# Swapping side chains on a nanobody against a DUF4440 domain-containing protein

The target is a DUF4440 domain-containing protein from Pseudomonadota.

Target sequence: MSDVSFEAVTREIRRRSDNFASFFRAGDAAGLVADYYVDEPQMSAPDMPLLTSRAAITGLFEELMKGFSACDLTQHDVRVSGERAYELGIAIVTPKDASAPKVDCRYVIVWRKAADGWRVELDFFAFGKLI

Starting nanobody, with residues numbered sequentially along the chain: EVQLQESGGGLVQAGGSLRLSCAASGRLLSLYSFGWFRQAPGKEREFVAEIIWLMSKTYYADSVKGRFTISRDNAKNTVYLQMNSLKPEDTAVYYCAAKYFWDKEYDYWGQGTQVTVSS

The predicted pose of the binder on its target:
């Protein structure tokens, strides 16, 4: 894959991650999921049942937004192969209670090139620091 | 909304062991912390142990550290309290409780199960 193609993909992926953070700050779970995920996404975490629909993932974000005001994503590494990309990253979740500490998460996500742009098809996260 | 049902209480001799179970039902239970509290007659309810489901982090009151272990079974949506080296002072009604892991106060409570430790 050319350097130009790689840069274009990583730029789009970064924009989606920034949109994610903006939707989270707005408390807009449905908007977040519609912009970030494919039509039939999967999400998992240790000790959490597999979520297999946009509706289920929207429900998770709705609950998280009750306790958290922001979720900011930092990309540690991105690899692109054809119409798939793999991202290793850090999510920092900010509680609404200013006296509570921020929560560190690490994640691996798989992006897919959909007809209208790149979207996440597989999302696996765990609490704790990546590095 | 979370519903909690304790079981496993009973009479046990000092030095013995007992395992309490807390069956939980509700949506997105993985977002919750679960705790065990106890209340002896005439005394205030006191914290015993807590587990934060998604983080697998546990916390214990000083009086039970090394003797009690809190754990969970994801397939059964059940939280356990393994109580070893029991003392008469552990006699109490034990309650299971739940809150969102980011909340400070427990919002959901079970009915309680009696543990009696004979000397």
């Amino acid at each position: 894959m050319s350097d130009v193609s790689f840069e274009a993909v990583t730029r789009e992926i970064r924009r989606r991650s920034d949109n994610f953070a903006s939707f989270f700050r707005a408390g807009d779970a449905a908007g977040l999921v519609a912009d970030y995920y494919v039509d039939e996404p999967q999400m998992s975490a240790p000790d959490m049942p597999l979520l297999t629909s946009r509706a289920a993932i929207t429900g998770l974000f709705e609950e998280l937004m009750k306790g958290f005001s922001a979720c900011d994503l930092t990309q540690h590494d991105v690899r692109v192969s054809g119409e798939r990309a793999y991202e290793l990253g850090i999510a920092i979740v900010t509680p609404k209670d200013a006296s509570a500490p921020k929560v560190d998460c690490r994640y691996v996500i798989v992006w897919r090139k959909a007809a209208d742009g790149w979207r996440v098809e597989l999302d696996f996260f765990a609490f704790g620091k990546l590095i | 909304e979370v519903q909690l049902q304790e079981s496993g209480g009973g009479l046990v001799q000092a030095g013995g062991s007992l395992r309490l179970s807390c069956a939980a039902s509700g949506r997105l239970l993985s977002l919750y912390s679960f705790g065990w509290f106890r209340q002896a007659p005439g005394k205030e309810r006191e914290f015993v142990a807590e587990i934060i489901w998604l983080m697998s982090k546990t916390y214990y009151a000083d009086s039970v550290k090394g003797r009690f272990t809190i754990s969970r079974d994801n397939a059964k949506n059940t939280v356990y309290l393994q109580m070893n080296s029991l003392k008469p002072e552990d006699t109490a009604v034990y309650y299971c409780a739940a809150k969102y892991f980011w909340d400070k106060e427990y919002d959901y409570w079970g009915q309680g199960t009696q543990v009696t430790v004979s000397s």

Every structure and every verdict on binding below was computed from a modelled interface; none was measured in a lab.

## F34Y + E105K

The first variant changed Phe34 in CDR1 to tyrosine and Glu105 in CDR3 to lysine. By prediction, it underperformed the baseline, which here was the starting nanobody. Neither position had a steady contact with the target before or after the swap. The differences showed up elsewhere: the binder's Leu31 no longer packed on the target's Glu63, and its Trp53 no longer packed on the target's Asp47. The contacts don't show how two swaps away from the interface would cause that, or which one mattered. The starting nanobody remained the baseline.

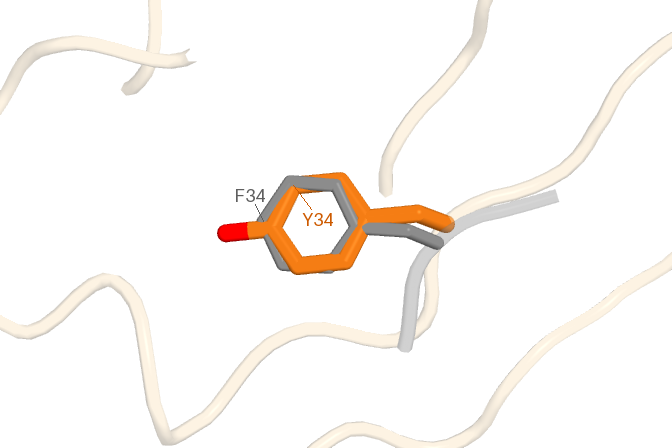
F34Y in close-up, with the old side chain in gray and the new one in orange; no target residue, which would be blue, is close enough to be drawn. These views use one predicted model apiece and draw its polar contacts as dashes; some don't hold up in repeat predictions, and the text doesn't count them.

## Y100V + F101I + K104Y

This variant rewrote three CDR3 positions. Predicted binding was greatly weakened relative to the baseline. In the baseline, Tyr100 hydrogen-bonded to the target's Glu63, Phe101 packed on the target's Phe68 and Phe127, and Lys104 formed a salt bridge with the target's Asp97. The model could not place the variant reliably, so its new contacts can't be read. A likely reason is lost polarity and charge: valine's side chain cannot hydrogen-bond to Glu63, and tyrosine has no positive charge to offer Asp97. The three swaps can't be separated, and none was kept.

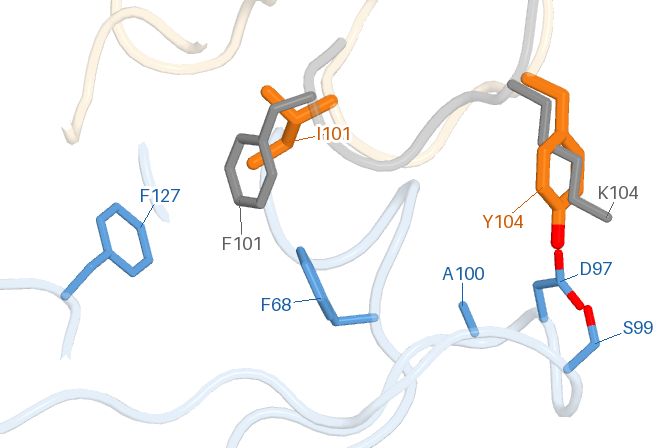
F101I and K104Y, with the variant laid onto the earlier design's pose, near the target's Phe68, Asp97, Ser99, Ala100 and Phe127.

## L54I + S56Y

Both swaps fell in CDR2. Computed against the baseline, the outcome was negative for binding. Leu54 had packed on the target's Phe127; isoleucine kept that contact and added the target's Met48. Ser56 had only grazed Asp47, and its tyrosine replacement found no steady contact. Meanwhile, the binder's Leu31 lost its packing on Glu63 and Trp53 lost its packing on Asp47. Since isoleucine is as greasy as leucine and about the same size, the losses elsewhere seem the likelier explanation. The baseline was unchanged.

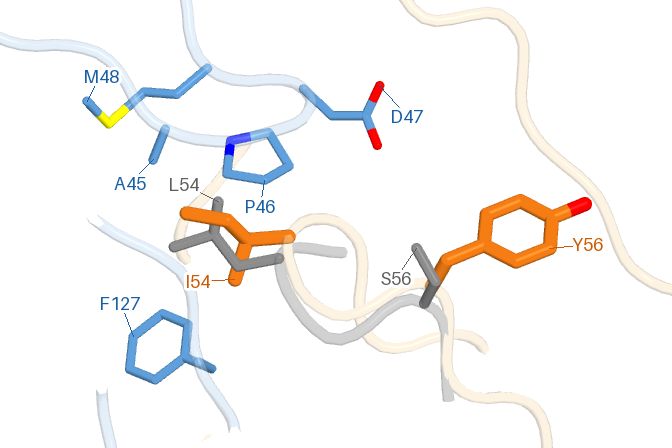
L54I and S56Y beside the target's Ala45, Pro46, Asp47, Met48 and Phe127.

## L28A + L31H + F101R

Here two CDR1 leucines and a CDR3 phenylalanine were replaced. The variant appeared to impair predicted binding severely. Leu28 and Leu31 had both packed on the target's Leu60 and Glu63, while Phe101 had packed on Phe68 and Phe127. No dependable pose came back for the variant. One plausible reason is polarity: arginine puts a charge where phenylalanine had met two greasy aromatic rings. Alanine's smaller size and histidine's greater polarity could have hurt too, and the result doesn't divide the blame. All three original residues stayed.

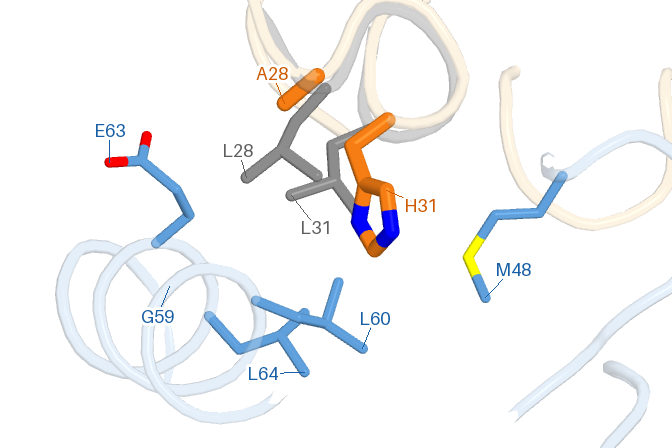
L28A and L31H, with the variant laid onto the earlier design's pose, near the target's Met48, Gly59, Leu60, Glu63 and Leu64.

## L54F + K57T + W102Y

This variant joined two CDR2 swaps to one in CDR3. Scored against the baseline, its predicted binding was judged far worse. Trp102 had covered a broad patch of the target made up of Glu63, Leu64, Gly67 and Phe68. Leu54 had packed on Phe127, and Lys57 had no steady contact. The variant's own placement was too uncertain to interpret. Tyrosine is aromatic like tryptophan but smaller, so it may have covered less of that patch, although L54F and K57T were changed at the same time. The baseline carried on as it was.

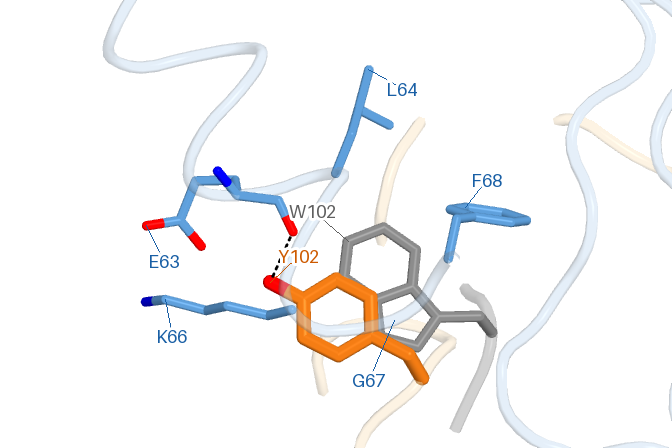
W102Y beside the target's Glu63, Leu64, Lys66, Gly67 and Phe68.

## L54M + M55L + K104S

Two neighbors in CDR2 traded leucine and methionine, and Lys104 in CDR3 became serine. Versus the baseline, this variant was probably the weaker binder, according to the model. Met54 still packed on the target's Phe127, but Leu55 made only a marginal contact there. Ser104 had no steady contact in place of the salt bridge with Asp97. In CDR1, Ser30 lost its hydrogen bond to the backbone of Asp47, and Leu31 lost its packing on Leu60 and Glu63. Losing the charge at position 104 is a reasonable suspect, but not an isolated one. None of the swaps was carried forward.

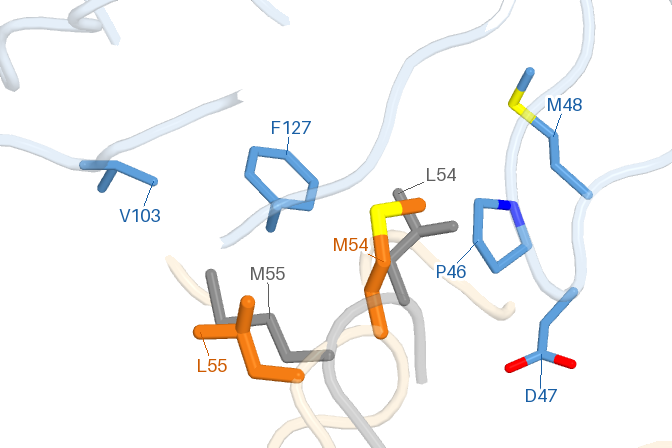
L54M and M55L beside the target's Pro46, Asp47, Met48, Val103 and Phe127.

## M55P + S56D

This pair sat side by side in CDR2. The variant was predicted to underperform the baseline by a wide margin. Met55 had packed on the target's Phe127, and Ser56 had lightly brushed Asp47. The new arrangement could not be modelled with confidence. Charge offers one explanation: S56D would bring a negative side chain close to the target's negative Asp47. Proline is also smaller than methionine, so the fault could lie with either swap. The baseline kept Met55 and Ser56.

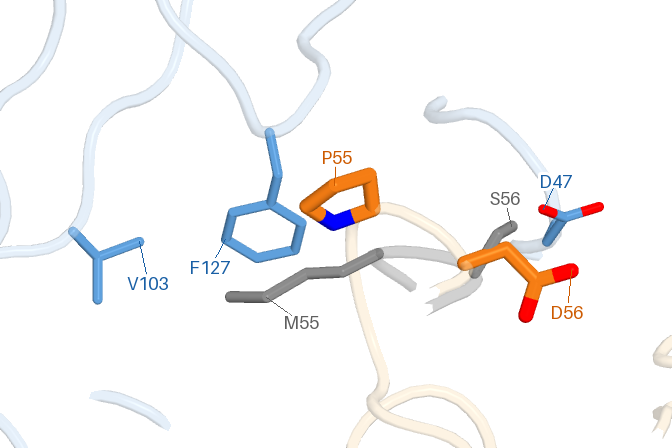
M55P and S56D, with the variant laid onto the earlier design's pose, near the target's Asp47, Val103 and Phe127.

## L28P + S56R

One swap was in CDR1, the other in CDR2. The predicted binding was strongly weakened relative to the baseline. Leu28 had packed on the target's Leu60 and Glu63, and Ser56 had made slight contact with Asp47. The variant's pose was not trustworthy enough to show what replaced them. Arginine's positive charge might have been expected to suit Asp47, so simple charge matching doesn't account for the result. Proline's smaller greasy surface at position 28 is a possible cause, but an unproven one. Both swaps were dropped.

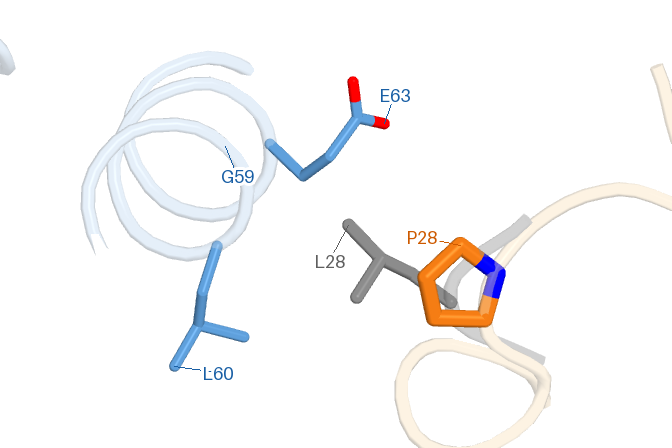
L28P, with the variant laid onto the earlier design's pose, near the target's Gly59, Leu60 and Glu63.

## R27I + S30E

Both of these swaps were in CDR1. Computed against the baseline, the outcome was heavily negative for binding. Arg27 had no steady contact with the target, whereas Ser30 hydrogen-bonded to the backbone of Asp47 and packed on Met48. The model gave no reliable view of the replacements. Glutamate would place a negative charge near the target's negative Asp47, so repulsion is a fair inference, though R27I could also have contributed. Arg27 and Ser30 stayed in the baseline.

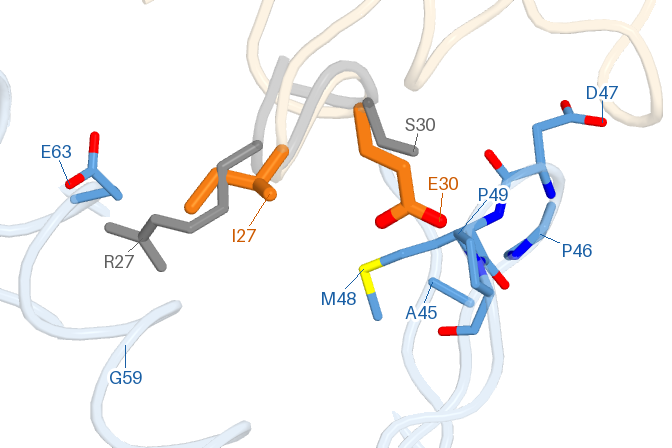
R27I and S30E, with the variant laid onto the earlier design's pose, near the target's Ala45, Pro46, Asp47, Met48, Pro49, Gly59 and Glu63.

## L54F + Y100F

This variant put phenylalanine into both CDR2 and CDR3. It appeared to impair predicted binding to the target by a large margin. Leu54 had packed on the target's Phe127, and Tyr100 had hydrogen-bonded to Glu63. The replacement contacts could not be resolved. Phenylalanine is tyrosine without the hydroxyl, so Y100F removed the group able to make that hydrogen bond, which may be part of the story. The bulkier ring at position 54 was not tested separately. The baseline held.

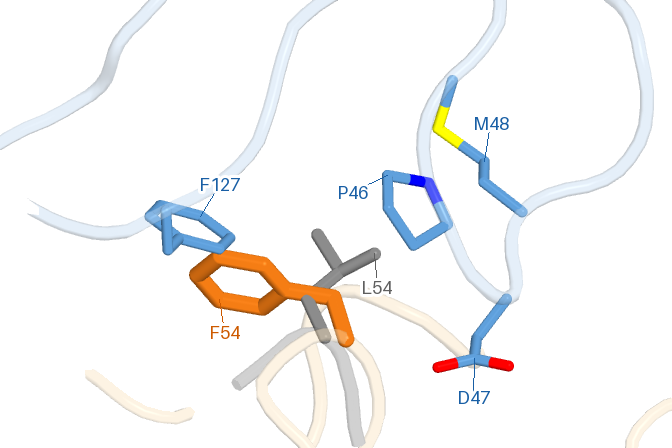
L54F, with the variant laid onto the earlier design's pose, near the target's Pro46, Asp47, Met48 and Phe127.

## L28P + Y100N + F101Y

The next variant paired one CDR1 swap with two in CDR3. Its binding, scored against the baseline, was predicted to be far worse. Leu28 had packed on the target's Leu60 and Glu63, Tyr100 had hydrogen-bonded to Glu63, and Phe101 had packed on Phe68 and Phe127. Again, the variant could not be positioned with any certainty. Asparagine is polar but smaller than tyrosine, so it may not have reached Glu63 as well. With three swaps together, that remains a guess. The baseline was left alone.

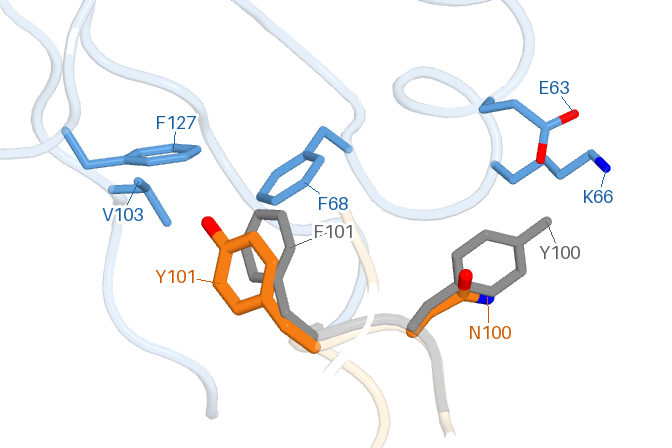
Y100N and F101Y, with the variant laid onto the earlier design's pose, near the target's Glu63, Lys66, Phe68, Val103 and Phe127.

## L54I + M55Y + F101M

Two CDR2 swaps came with one in CDR3. Versus the baseline, this variant was probably an equally good binder, by prediction. The modelled pose shifted. Ile54 still packed on the target's Phe127, while Tyr55 left it to pack on Pro101 and hydrogen-bond to that residue's backbone. Met101 kept Phe68 but lost Phe127. In CDR1, Arg27 gained Met48, Ser30 exchanged its Asp47 and Met48 contacts for Phe127, Leu31 gained Phe68, and Leu28 lost Glu63. Gains and losses may have roughly balanced. With no predicted advantage, the variant was not adopted.

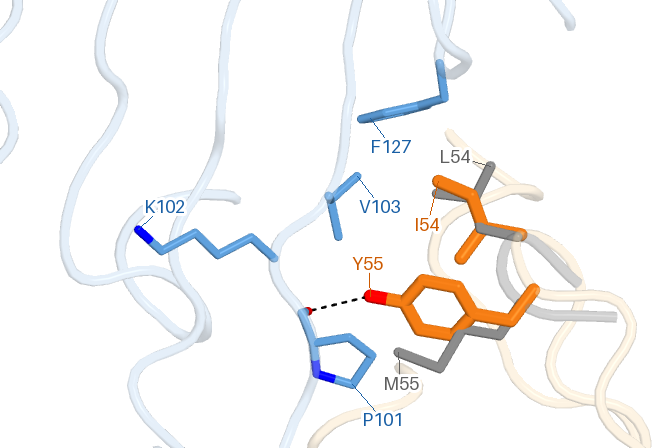
L54I and M55Y, with the old binder laid onto the new pose, near the target's Pro101, Lys102, Val103 and Phe127.

## S30Y + Y100K

One swap was in CDR1, the other in CDR3. By prediction, the variant outperformed the baseline. Ser30 had hydrogen-bonded to the backbone of the target's Asp47 and packed on Met48; Tyr30 gave up the hydrogen bond and packed on Met48 and Pro49. At position 100, tyrosine's hydrogen bond to Glu63 gave way to a salt bridge from lysine. Opposite charges make that exchange a sensible explanation, though the larger Tyr30 may have helped as well. Both swaps were carried forward into a new baseline.

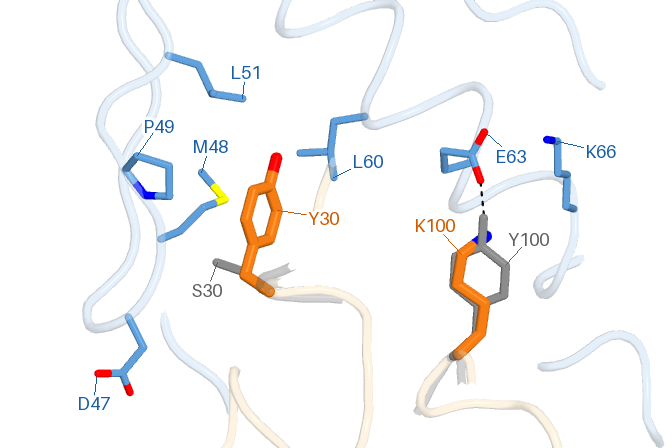
S30Y and Y100K beside the target's Asp47, Met48, Pro49, Leu51, Leu60, Glu63 and Lys66.

## S33A + F34Y + L54M

Built on the new baseline, this variant changed two CDR1 residues and one in CDR2. Predicted binding improved relative to that baseline. Positions 33 and 34 had no steady target contact before or after. Leu54 had packed on the target's Met48 and Phe127; Met54 kept both and added Phe125. Methionine's longer greasy side chain may explain the added contact, but the share owed to S33A and F34Y is unknown. F34Y had also appeared earlier, alongside E105K, in a variant predicted to be worse. All three swaps joined the baseline.

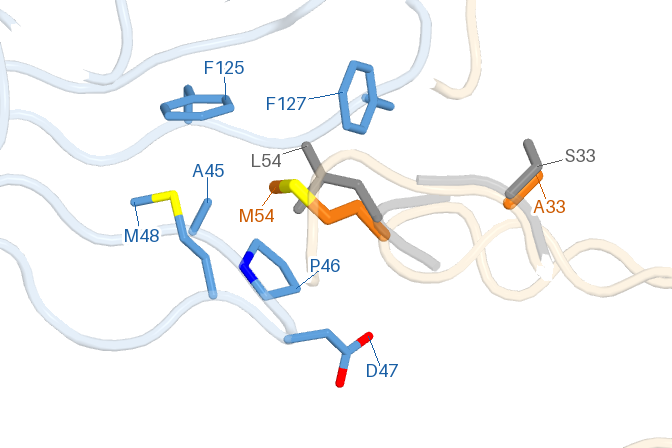
S33A and L54M beside the target's Ala45, Pro46, Asp47, Met48, Phe125 and Phe127.

## L31F + K104N

This variant changed one residue in CDR1 and one in CDR3. Computed against the updated baseline, the outcome was strongly negative for binding. Phe31 kept leucine's packing on the target's Leu60 and Glu63 and added Leu64. Asn104 barely met Asp97, where Lys104 had formed a salt bridge. Asparagine carries no charge, so the lost salt bridge is the more obvious cause, although a bulkier residue at position 31 can't be cleared. Neither swap was kept.

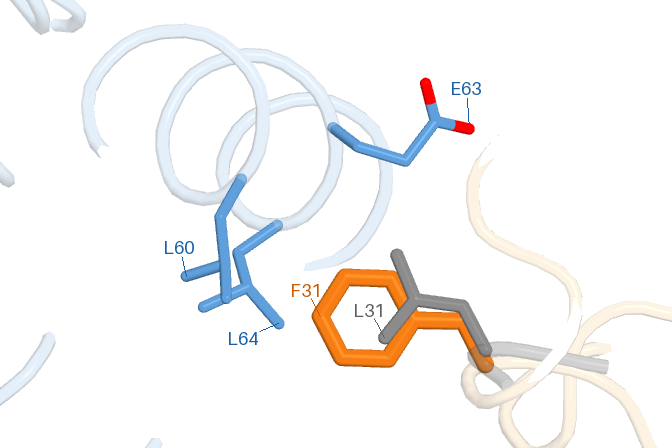
L31F beside the target's Leu60, Glu63 and Leu64.

## The final design

The best design overall was therefore the baseline carrying S30Y, S33A, F34Y, L54M and Y100K. It was predicted to bind far better than the starting nanobody, with a confidently modelled interface.

Final nanobody: EVQLQESGGGLVQAGGSLRLSCAASGRLLYLYAYGWFRQAPGKEREFVAEIIWMMSKTYYADSVKGRFTISRDNAKNTVYLQMNSLKPEDTAVYYCAAKKFWDKEYDYWGQGTQVTVSS

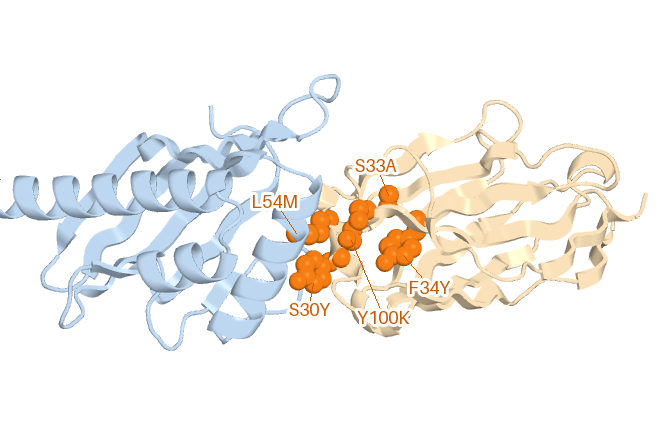
The whole final complex, with the target in pale blue, the binder in pale orange and the side chains that differ from the start shown as orange spheres.

## What this target wants from a binder

The predictions favor a binder that matches the target's acidic residues with positive charge and its greasy patches with well-sized hydrophobic side chains.

In CDR3, lysine at position 100 suits Glu63, and lysine at 104 suits Asp97. Every variant that removed Lys104 was predicted to be worse, always alongside other swaps. Phe101 and Trp102 cover the greasy surface around Leu64, Phe68 and Phe127. Methionine at 101 was tolerated in one combination, while arginine, isoleucine and tyrosine appeared only in variants predicted to be far worse.

In CDR1, leucines at 28 and 31 fit beside Leu60 and Glu63, and tyrosine at 30 fits against Met48 and Pro49. Glutamate at 30 is best avoided so close to Asp47.

In CDR2, position 54 wants a flexible, greasy side chain. Methionine did well in the final design but not alongside M55L and K104S, so its surroundings matter; phenylalanine appeared only in variants predicted to be far worse. Met55 supports the contact with Phe127, and no replacement for Ser56 came out ahead. Trp53, Arg72 and Asn74 all engage Asp47 in the final model. They were never varied, so keeping them is the cautious choice.

Most of these swaps were tested in groups, so the lessons about single positions are leads to test, not settled rules.